Researcher: The target is a ZPR1-type zinc finger domain-containing protein from Aeropyrum, possibly just one domain of it, and the design is a 92-residue minibinder.

Target sequence: MGYTLNEQLTDITICPRCSAPSAIYRYSISSERSNEGVYVRIVYSMKCDICGYSESMRGSMPLSVAYKLRHLFIPRVKIALEKTYLLAEKLEKRA

Starting binder: MEELSVEEVIELLKEVAKDVAGFSFDFIEEFLRRMYRLLELAKRELEEYERKKRKGEEFSPEERRRAEFAEMIVRRIGRRLEAWRREKRSSS

Backbone model:
Amino acid sequence: MGYTLNEQLTDITICPRCSAPSAIYRYSISSERSNEGVYVRIVYSMKCDICGYSESMRGSMPLSVAYKLRHLFIPRVKIALEKTYLLAEKLEKRA
Amino acid sequence: MEELSVEEVIELLKEVAKDVAGFSFDFIEEFLRRMYRLLELAKRELEEYERKKRKGEEFSPEERRRAEFAEMIVRRIGRRLEAWRREKRSSS
């Protein structure tokens, strides 16, 4: 229970069906500890205001992988991942 | 320096994931393909806008807003991909 990352944000998207611009309505990222280490959970969903298309994706990845991919996320998430990763690294060295 | 295709970026990301046991790459691959699709769609919108502008065509306020949004998408997604590419090159 040493790591905490919990962000709920919007990001920019274009509808894959009609190409209309639309916003991601929910983009949450959180961290959790498990038997196998610290994981980052991402939930993404969007809905197109023009054609009604909707989709969602969810996934999890180890914190180390999320850190290596940090530049692919929006700046707020990138900063949160950097802080979480550095804290996790410090705690592991002290243990 | 040539732009990497989505397939080339996916192969590079598989190297990132290689050493992590039990990790499924499917989410990251789908996420990347969506980012590249968004980038491609936005670039096509901008190319059409610029083509019409060079012909002297008039634009509705809605057409201008779509072009501005497409430009923002290209800028934001492009920055994220380029930052990741720079990080990958410096760590290899």
């Amino acid at each position: 229970m040493g790591y905490t990352l919990n962000e709920q944000l919007t990001d920019i998207t274009i509808c894959p069906r009609c190409s209309a611009p639309s916003a991601i309505y929910r983009y949450s990222i959180s961290s959790e500890r498990s038997n196998e280490g610290v994981y980052v959970r991402i939930v993404y969903s969007m809905k197109c205001d023009i054609c009604g298309y909707s989709e969602s994706m969810r996934g999890s990845m180890p914190l180390s992988v999320a850190y290596k991919l940090r530049h692919l996320f929006i700046p707020r998430v990138k900063i949160a991942l950097e802080k979480t990763y550095l804290l996790a690294e410090k705690l592991e060295k002290r243990a | 320096m040539e732009e990497l295709s989505v397939e080339e970026v996916i192969e590079l990301l598989k190297e990132v994931a290689k050493d992590v046991a039990g990790f499924s790459f499917d989410f990251i691959e789908e996420f990347l393909r969506r980012m590249y699709r968004l980038l491609e769609l936005a670039k096509r919108e901008l190319e059409e806008y610029e083509r019409k502008k060079r012909k002297g065509e008039e634009f509705s306020p809605e057409e201008r807003r779509r072009a501005e949004f497409a430009e923002m998408i290209v800028r934001r997604i492009g920055r994220r991909l380029e930052a990741w590419r720079r990080e990958k090159r410096s760590s290899s």

Where is the site?

Modeller: It spans the target's strands around Ile14 and Met57, the loop from Cys15 to Pro21, and a helical stretch including Leu69 and Leu72. All structures and binding changes here are computed, with no measurement to confirm them. Each variant is compared with the reference, the best design so far.

Researcher: What do R34K in helix 2 and R76W and R80K in helix 3 do?

Modeller: The variant ranks lower. In the reference, binder Arg34 and Arg80 form salt bridges with target Glu55 and Asp11, while Arg76 only grazes target Ile12. Lysine keeps the charge but offers fewer hydrogen bonds, which may matter, though the variant has no reliable pose to inspect.

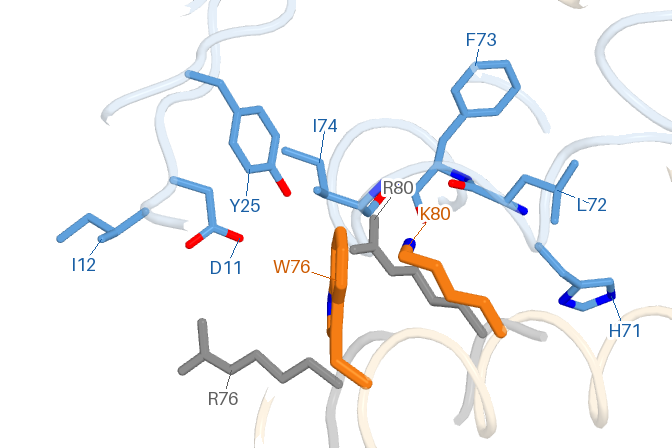
R80K and R76W near target Asp11, Ile12 and Leu72, with old side chains gray, new ones orange and target residues blue. In every panel, a dashed line is a polar contact in that particular model; the discussion ignores those that don't recur across predictions.

Researcher: And F27Y, R34I and I73V?

Modeller: They are expected to reduce affinity. Binder Phe27 lies against target Ile42, Met57 and Gly59, and binder Ile73 against target Ile12. The changes add a hydroxyl at one greasy contact, shorten the other and remove the Glu55 partner, but the new placement is uncertain.

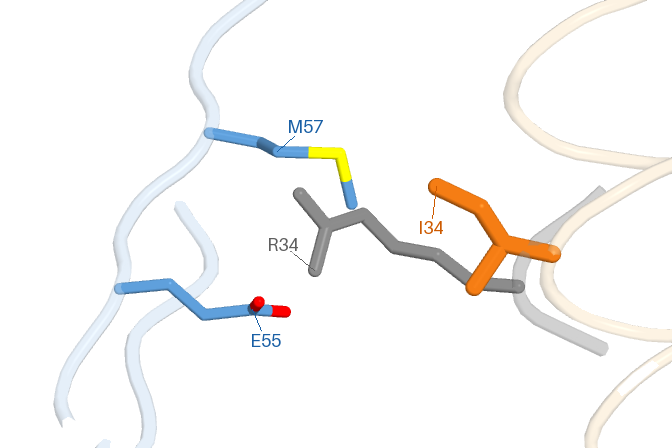
R34I beside target Glu55 and Met57, with the variant laid onto the reference pose.

Researcher: What about L13A in helix 1, with F31I and E87H?

Modeller: That variant is less likely to bind, by the model, and its pose is unresolved. Alanine may be too short to replace binder Leu13 against target Leu69, and histidine lacks the charge that pairs binder Glu87 with target Arg70. Binder Phe31 has only marginal contact to lose.

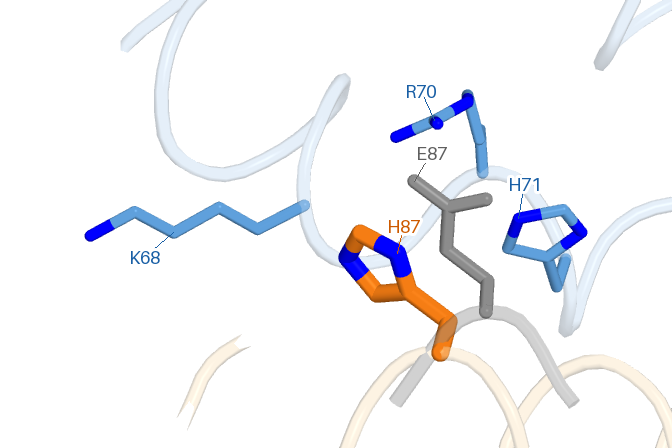
E87H near target Lys68, Arg70 and His71.

Researcher: How does L41T fare, in helix 2?

Modeller: It is predicted to boost binding greatly and becomes the reference. Binder Leu41 touches only target Ile14. Threonine keeps that contact, adds target Pro16 and Ser19, and hydrogen-bonds to the Pro16 backbone. A small side chain with both a methyl and a hydroxyl seems to suit this loop, although contacts also shift around the target's helix.

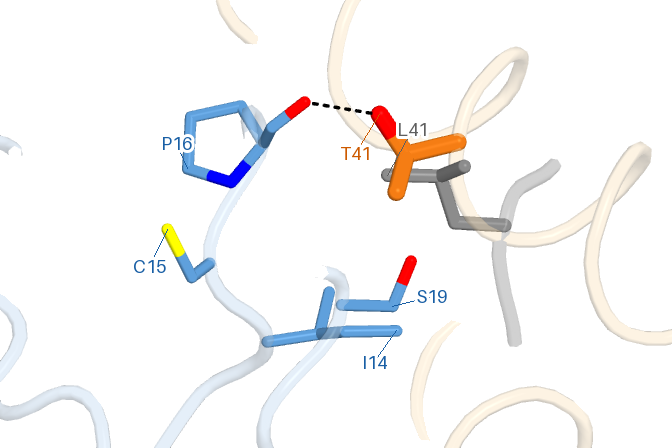
L41T against target Ile14, Pro16 and Ser19.

Researcher: Next, E7D, F31H and F69M?

Modeller: These rank far lower. At binder position 31, histidine gains a hydrogen bond to the target's Leu72 backbone but loses phenylalanine's packing on Met57 and Leu72, perhaps a poor trade in nonpolar surroundings. Binder Met69 exchanges target Thr13 for Ile14, and position 7 stays off the interface.

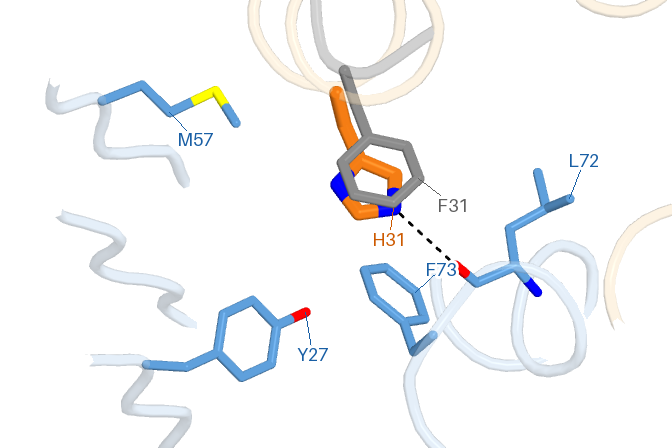
F31H among target Met57, Leu72 and Phe73.

Researcher: What happens with F27L, E30L and R76Q?

Modeller: They are computed to be strongly unfavorable, with no dependable pose. The ring of binder Phe27 now covers six target residues, including Ile42, Met61 and Phe73, which leucine may struggle to match. Binder Glu30 rests on target Met57, and losing Arg76 removes a salt bridge this reference makes to target Asp11.

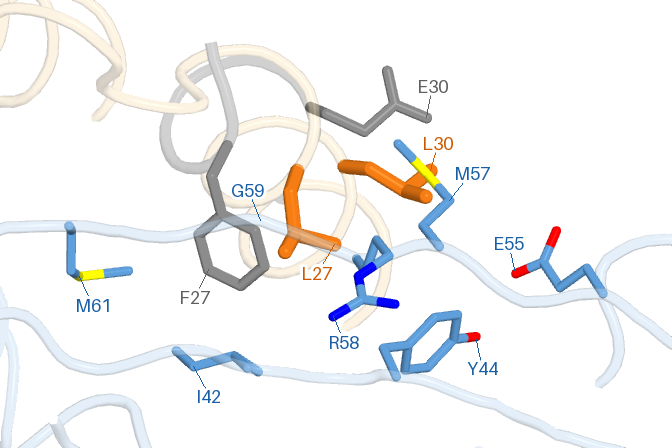
F27L and E30L near target Ile42, Met57 and Met61.

Researcher: And E45Q, F69W and I73R?

Modeller: Binding is predicted to diminish sharply. Binder Gln45 keeps the hydrogen bond to target Ser19 but loses the packing. Binder Trp69 leaves target Ile12 and Thr13 for Ile14, while Arg73 replaces packing on target Thr13 and Ile14 with a hydrogen bond to Thr13. Bulk and charge may both fit this strand poorly.

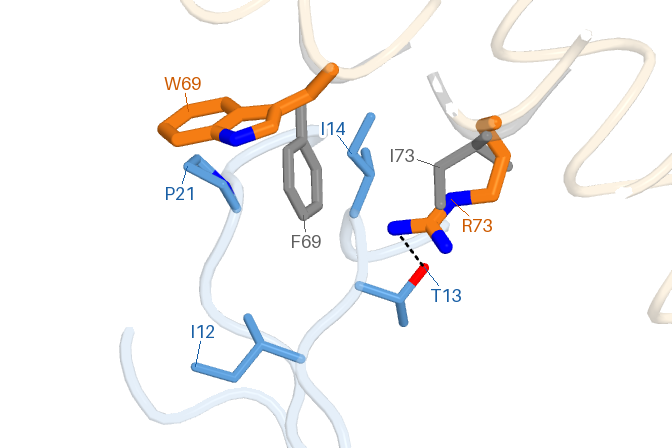
F69W and I73R beside target Ile12, Thr13, Ile14 and Pro21.

Researcher: What does E30R do alone?

Modeller: It ranks lower. Binder Arg30 lies on target Met57 as glutamate does, gaining no salt bridge, and the pose shifts. Placing another positive charge one turn from binder Arg34, which already pairs with target Glu55, could be the cost.

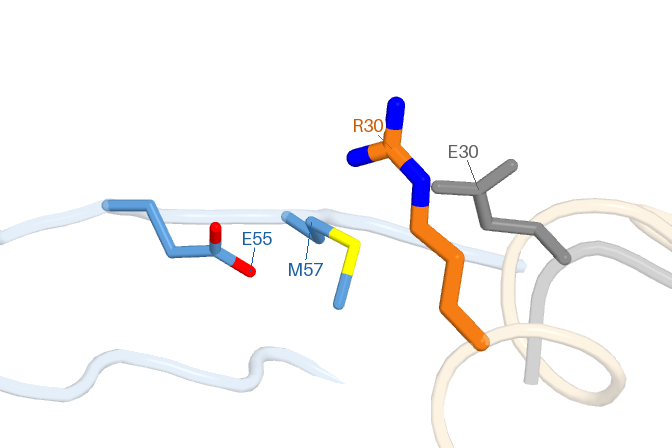
E30R near target Glu55 and Met57.

Researcher: And E30M?

Modeller: Much less likely to bind, by the model. Methionine also touches target Met57, so the local contact doesn't explain it. As with arginine, binder Val16, Phe23 and Phe25 lose contacts with target Leu72, Lys68 and Met61, respectively.

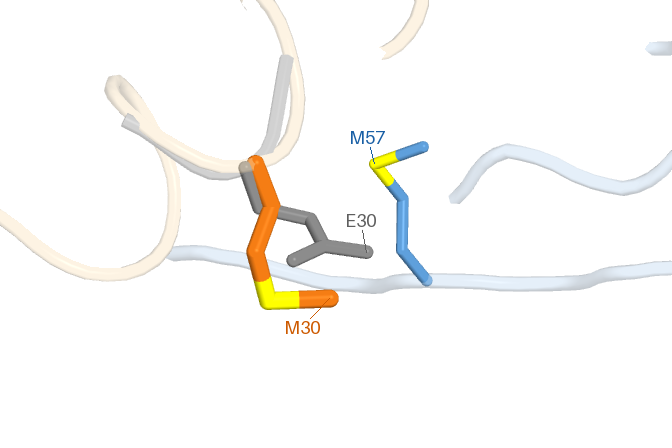
E30M beside target Met57.

Researcher: How about R66A, A70I and A83G, all in helix 3?

Modeller: They are expected to reduce affinity substantially, and the binder can't be placed reliably. Alanine cannot replace binder Arg66's hydrogen bonds to the backbone of target Cys18 and Ser19. Isoleucine adds bulk near target Ile14, and glycine, a weak helix former, removes the methyl facing target His71. Any of these might contribute.

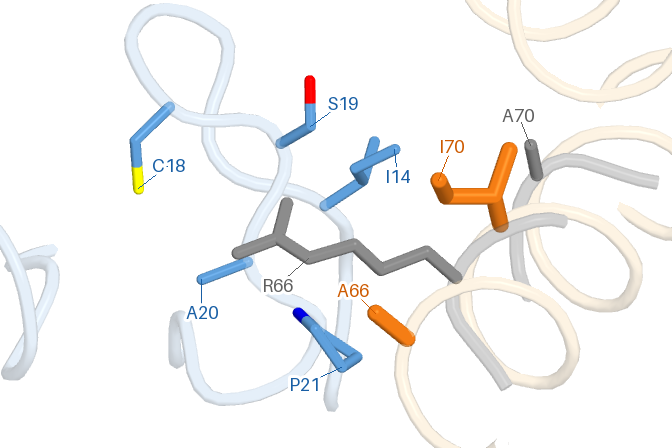
R66A and A70I near target Ile14, Cys18 and Ser19, with the variant laid onto the reference pose.

Researcher: What about R37Y in helix 2?

Modeller: It ranks far lower. Binder Arg37 both leans on target Pro16 and forms a salt bridge with target Glu55. Tyrosine cannot supply that charge, a plausible cause, though no trustworthy pose emerges.

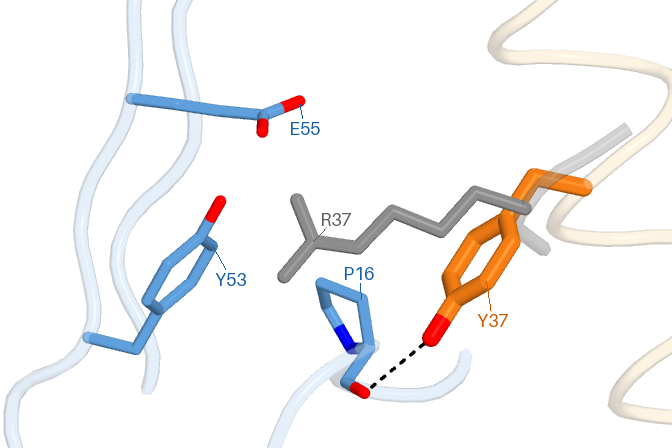
R37Y near target Pro16, Tyr53 and Glu55.

Researcher: And F23A in the binder's loop, with R34L and L38K?

Modeller: Predicted binding is essentially unchanged, so the reference stays. Alanine gives up Phe23's contacts with target Val65, Lys68 and Leu69. Binder Leu34 trades arginine's bonds to target Glu55 and Ser56 for packing on Tyr44 and Met46, and Lys38 keeps target Ile14 while adding a hydrogen bond to Thr13. Gains and losses may cancel.

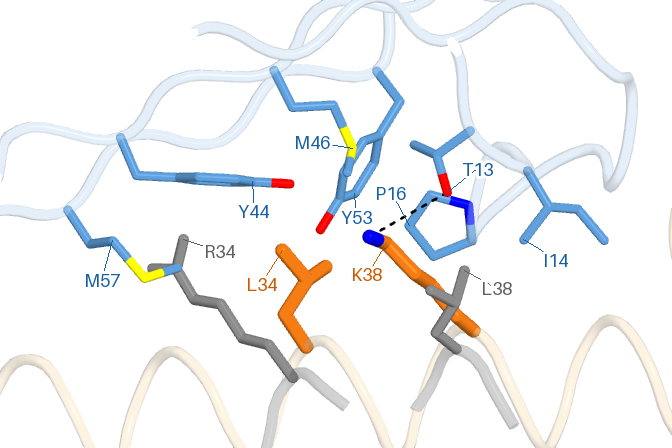
R34L and L38K among target Thr13, Ile14, Tyr44 and Met46.

Researcher: What of R34K, I73F and L81E?

Modeller: The set is computed to be highly unfavorable, leaving the pose uncertain. Lysine may not reproduce binder Arg34's bonds to target Glu55 and Ser56, phenylalanine could crowd target Thr13 and Ile14, and glutamate puts a charge near target Leu72.

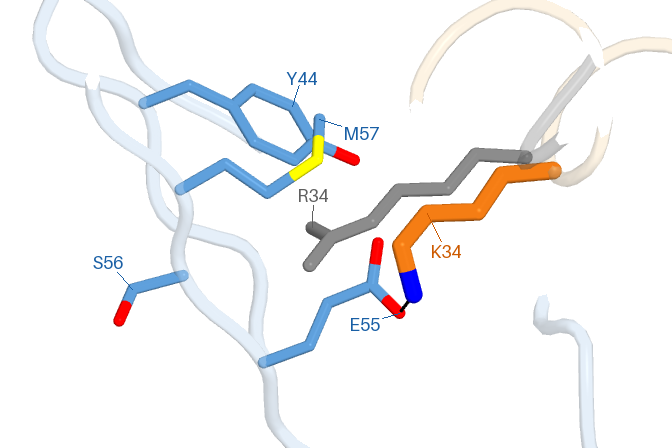
R34K near target Glu55, Ser56 and Met57.

Researcher: Does F69I alone make a difference?

Modeller: It ranks about level and isn't kept. Binder Ile69 retains target Pro21 but loses Ile12 and Thr13, suggesting that those two ring contacts are dispensable here.

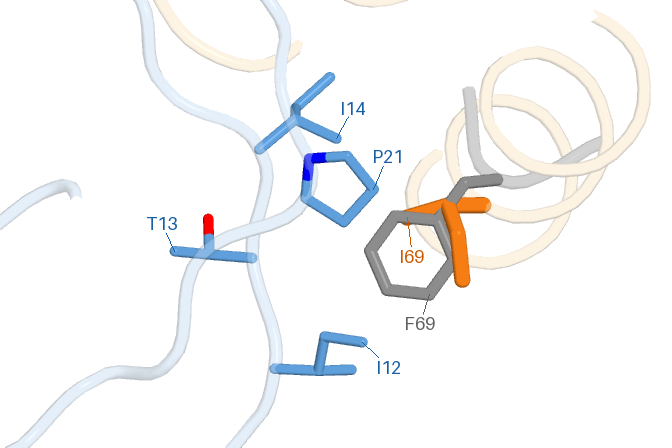
F69I beside target Ile12, Thr13 and Pro21.

Researcher: And V20L, F27I and R44I?

Modeller: That variant is far less likely to bind, by the model. Binder position 20 still touches target Leu69, and position 44 has little contact to lose. Binder Ile27 keeps target Ile42, Met57 and Gly59 but drops Arg58, Met61 and Phe73. The smaller footprint is a likely contributor, though it isn't isolated.

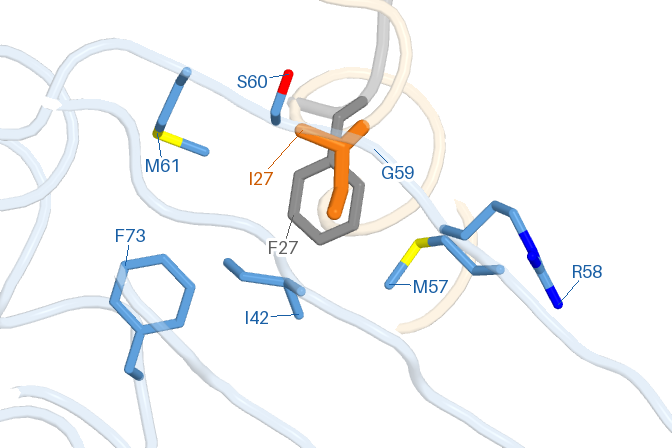
F27I among target Ile42, Met57, Met61 and Phe73.

Researcher: What do F25M, L81F and A83I give?

Modeller: A large predicted drop in binding, without a settled pose. Binder Phe25 covers target Met61, Pro62 and Val65, which flexible methionine may do less well. The other changes add bulk near target Leu72 and His71, where room may be limited.

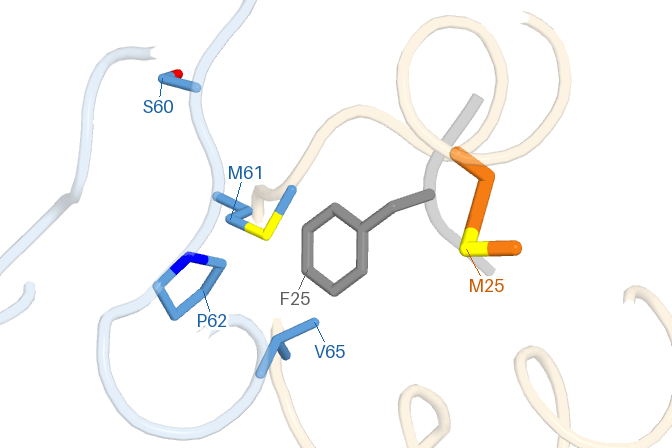
F25M near target Met61, Pro62 and Val65.

Researcher: What about I28M, E30R and R34L together?

Modeller: They are expected to enhance affinity greatly, and this becomes the reference. Binder Met28 keeps target Met61 and Leu69 and adds Phe73. Binder Leu34 settles against target Tyr44 and Met46, while Arg30 takes over Arg34's salt bridge to target Glu55 and hydrogen bond to the Ser56 backbone. Since E30R alone ranks lower, arginine may help there only once position 34 releases those partners. Met28's share can't be separated.

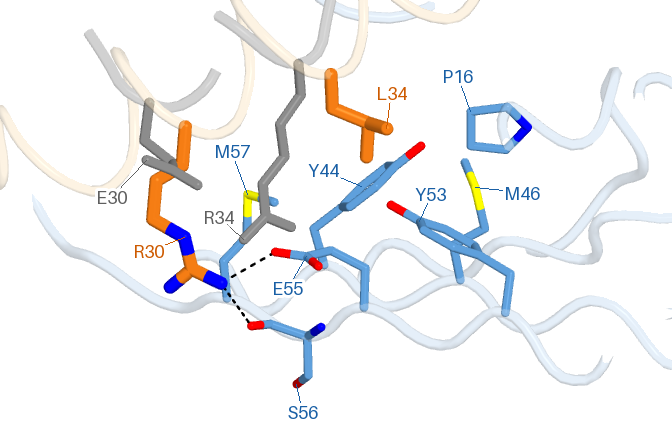
R34L and E30R among target Tyr44, Met46, Glu55 and Ser56.

Researcher: And F27L, F31L and F69Y?

Modeller: They rank far lower. Binder Leu27 loses target Met61, Leu31 swaps target Phe73 for Met57, and Tyr69 loses target Thr13 and Ile14. Shrinking two neighbouring rings may leave the hydrophobic centre underfilled.

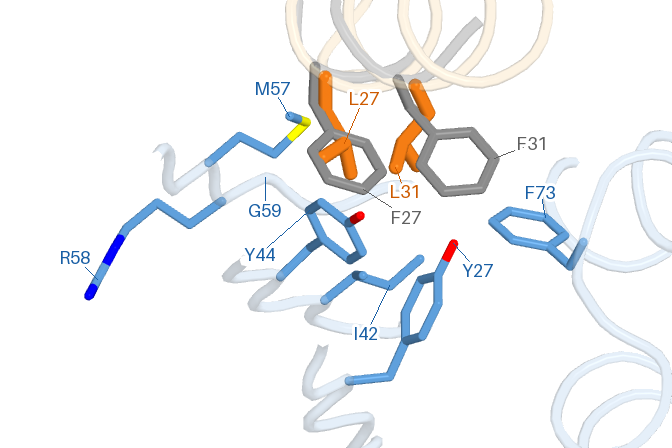
F27L and F31L near target Tyr27, Ile42, Tyr44 and Phe73.

Researcher: How do L13V, W84F and E87D fare?

Modeller: They are computed to be favorable and are carried forward. Binder Val13 still touches target Leu69. Binder Phe84 keeps target Leu69 and Leu72 but loses tryptophan's hydrogen bond to the Lys68 backbone, which binder Lys88 now supplies. Binder Asp87 stays against target His71 but loses the hydrogen bond to it and the Arg70 salt bridge. These contacts don't clearly explain the gain.

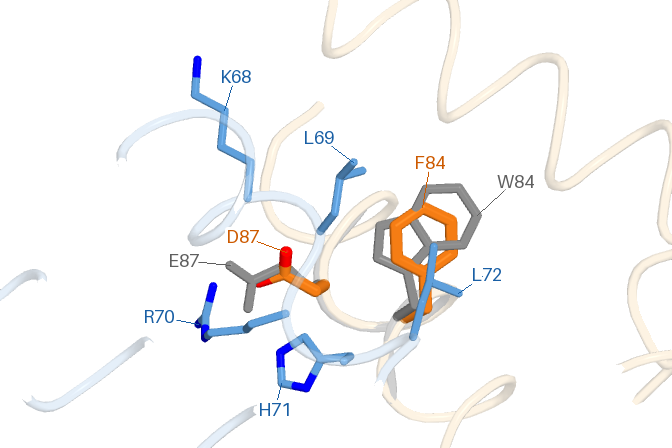
W84F and E87D along target Lys68, Leu69, Arg70, His71 and Leu72.

Researcher: Which design is best overall?

Modeller: That one, carrying L13V, I28M, E30R, R34L, L41T, W84F and E87D. It ranks far higher than the start, and its predicted interface is confident.

Final binder: MEELSVEEVIELVKEVAKDVAGFSFDFMERFLRLMYRLLETAKRELEEYERKKRKGEEFSPEERRRAEFAEMIVRRIGRRLEAFRRDKRSSS

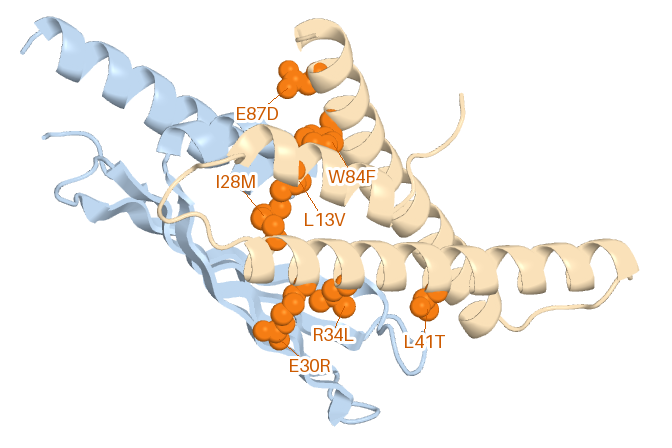
The final complex, with the target pale blue, the binder pale orange and side chains that differ from the start as orange spheres.

Researcher: So what does this target want from a binder?

Modeller: The predictions favor a hydrophobic centre with polar contacts at its edges. Binder Phe27, Met28 and Phe31 cover target Ile42, Tyr44, Met57, Met61 and Phe73, while Val13 and Phe84 meet target Leu69. The target's Pro16 loop suits a small threonine at binder position 41, the one improvement traced to a single change, with Arg37 alongside and Glu45 and Arg66 hydrogen-bonding to target Ser19. Arginine at binder position 30 is favored for target Glu55 when accompanied by Leu34 and Met28. Position 69 tolerates phenylalanine or isoleucine.

The predictions disfavor tyrosine at binder position 37, and arginine or methionine at 30 as a lone change. Replacing Phe27, Phe31 or Ile73 also looks risky, though that evidence comes only from combined changes.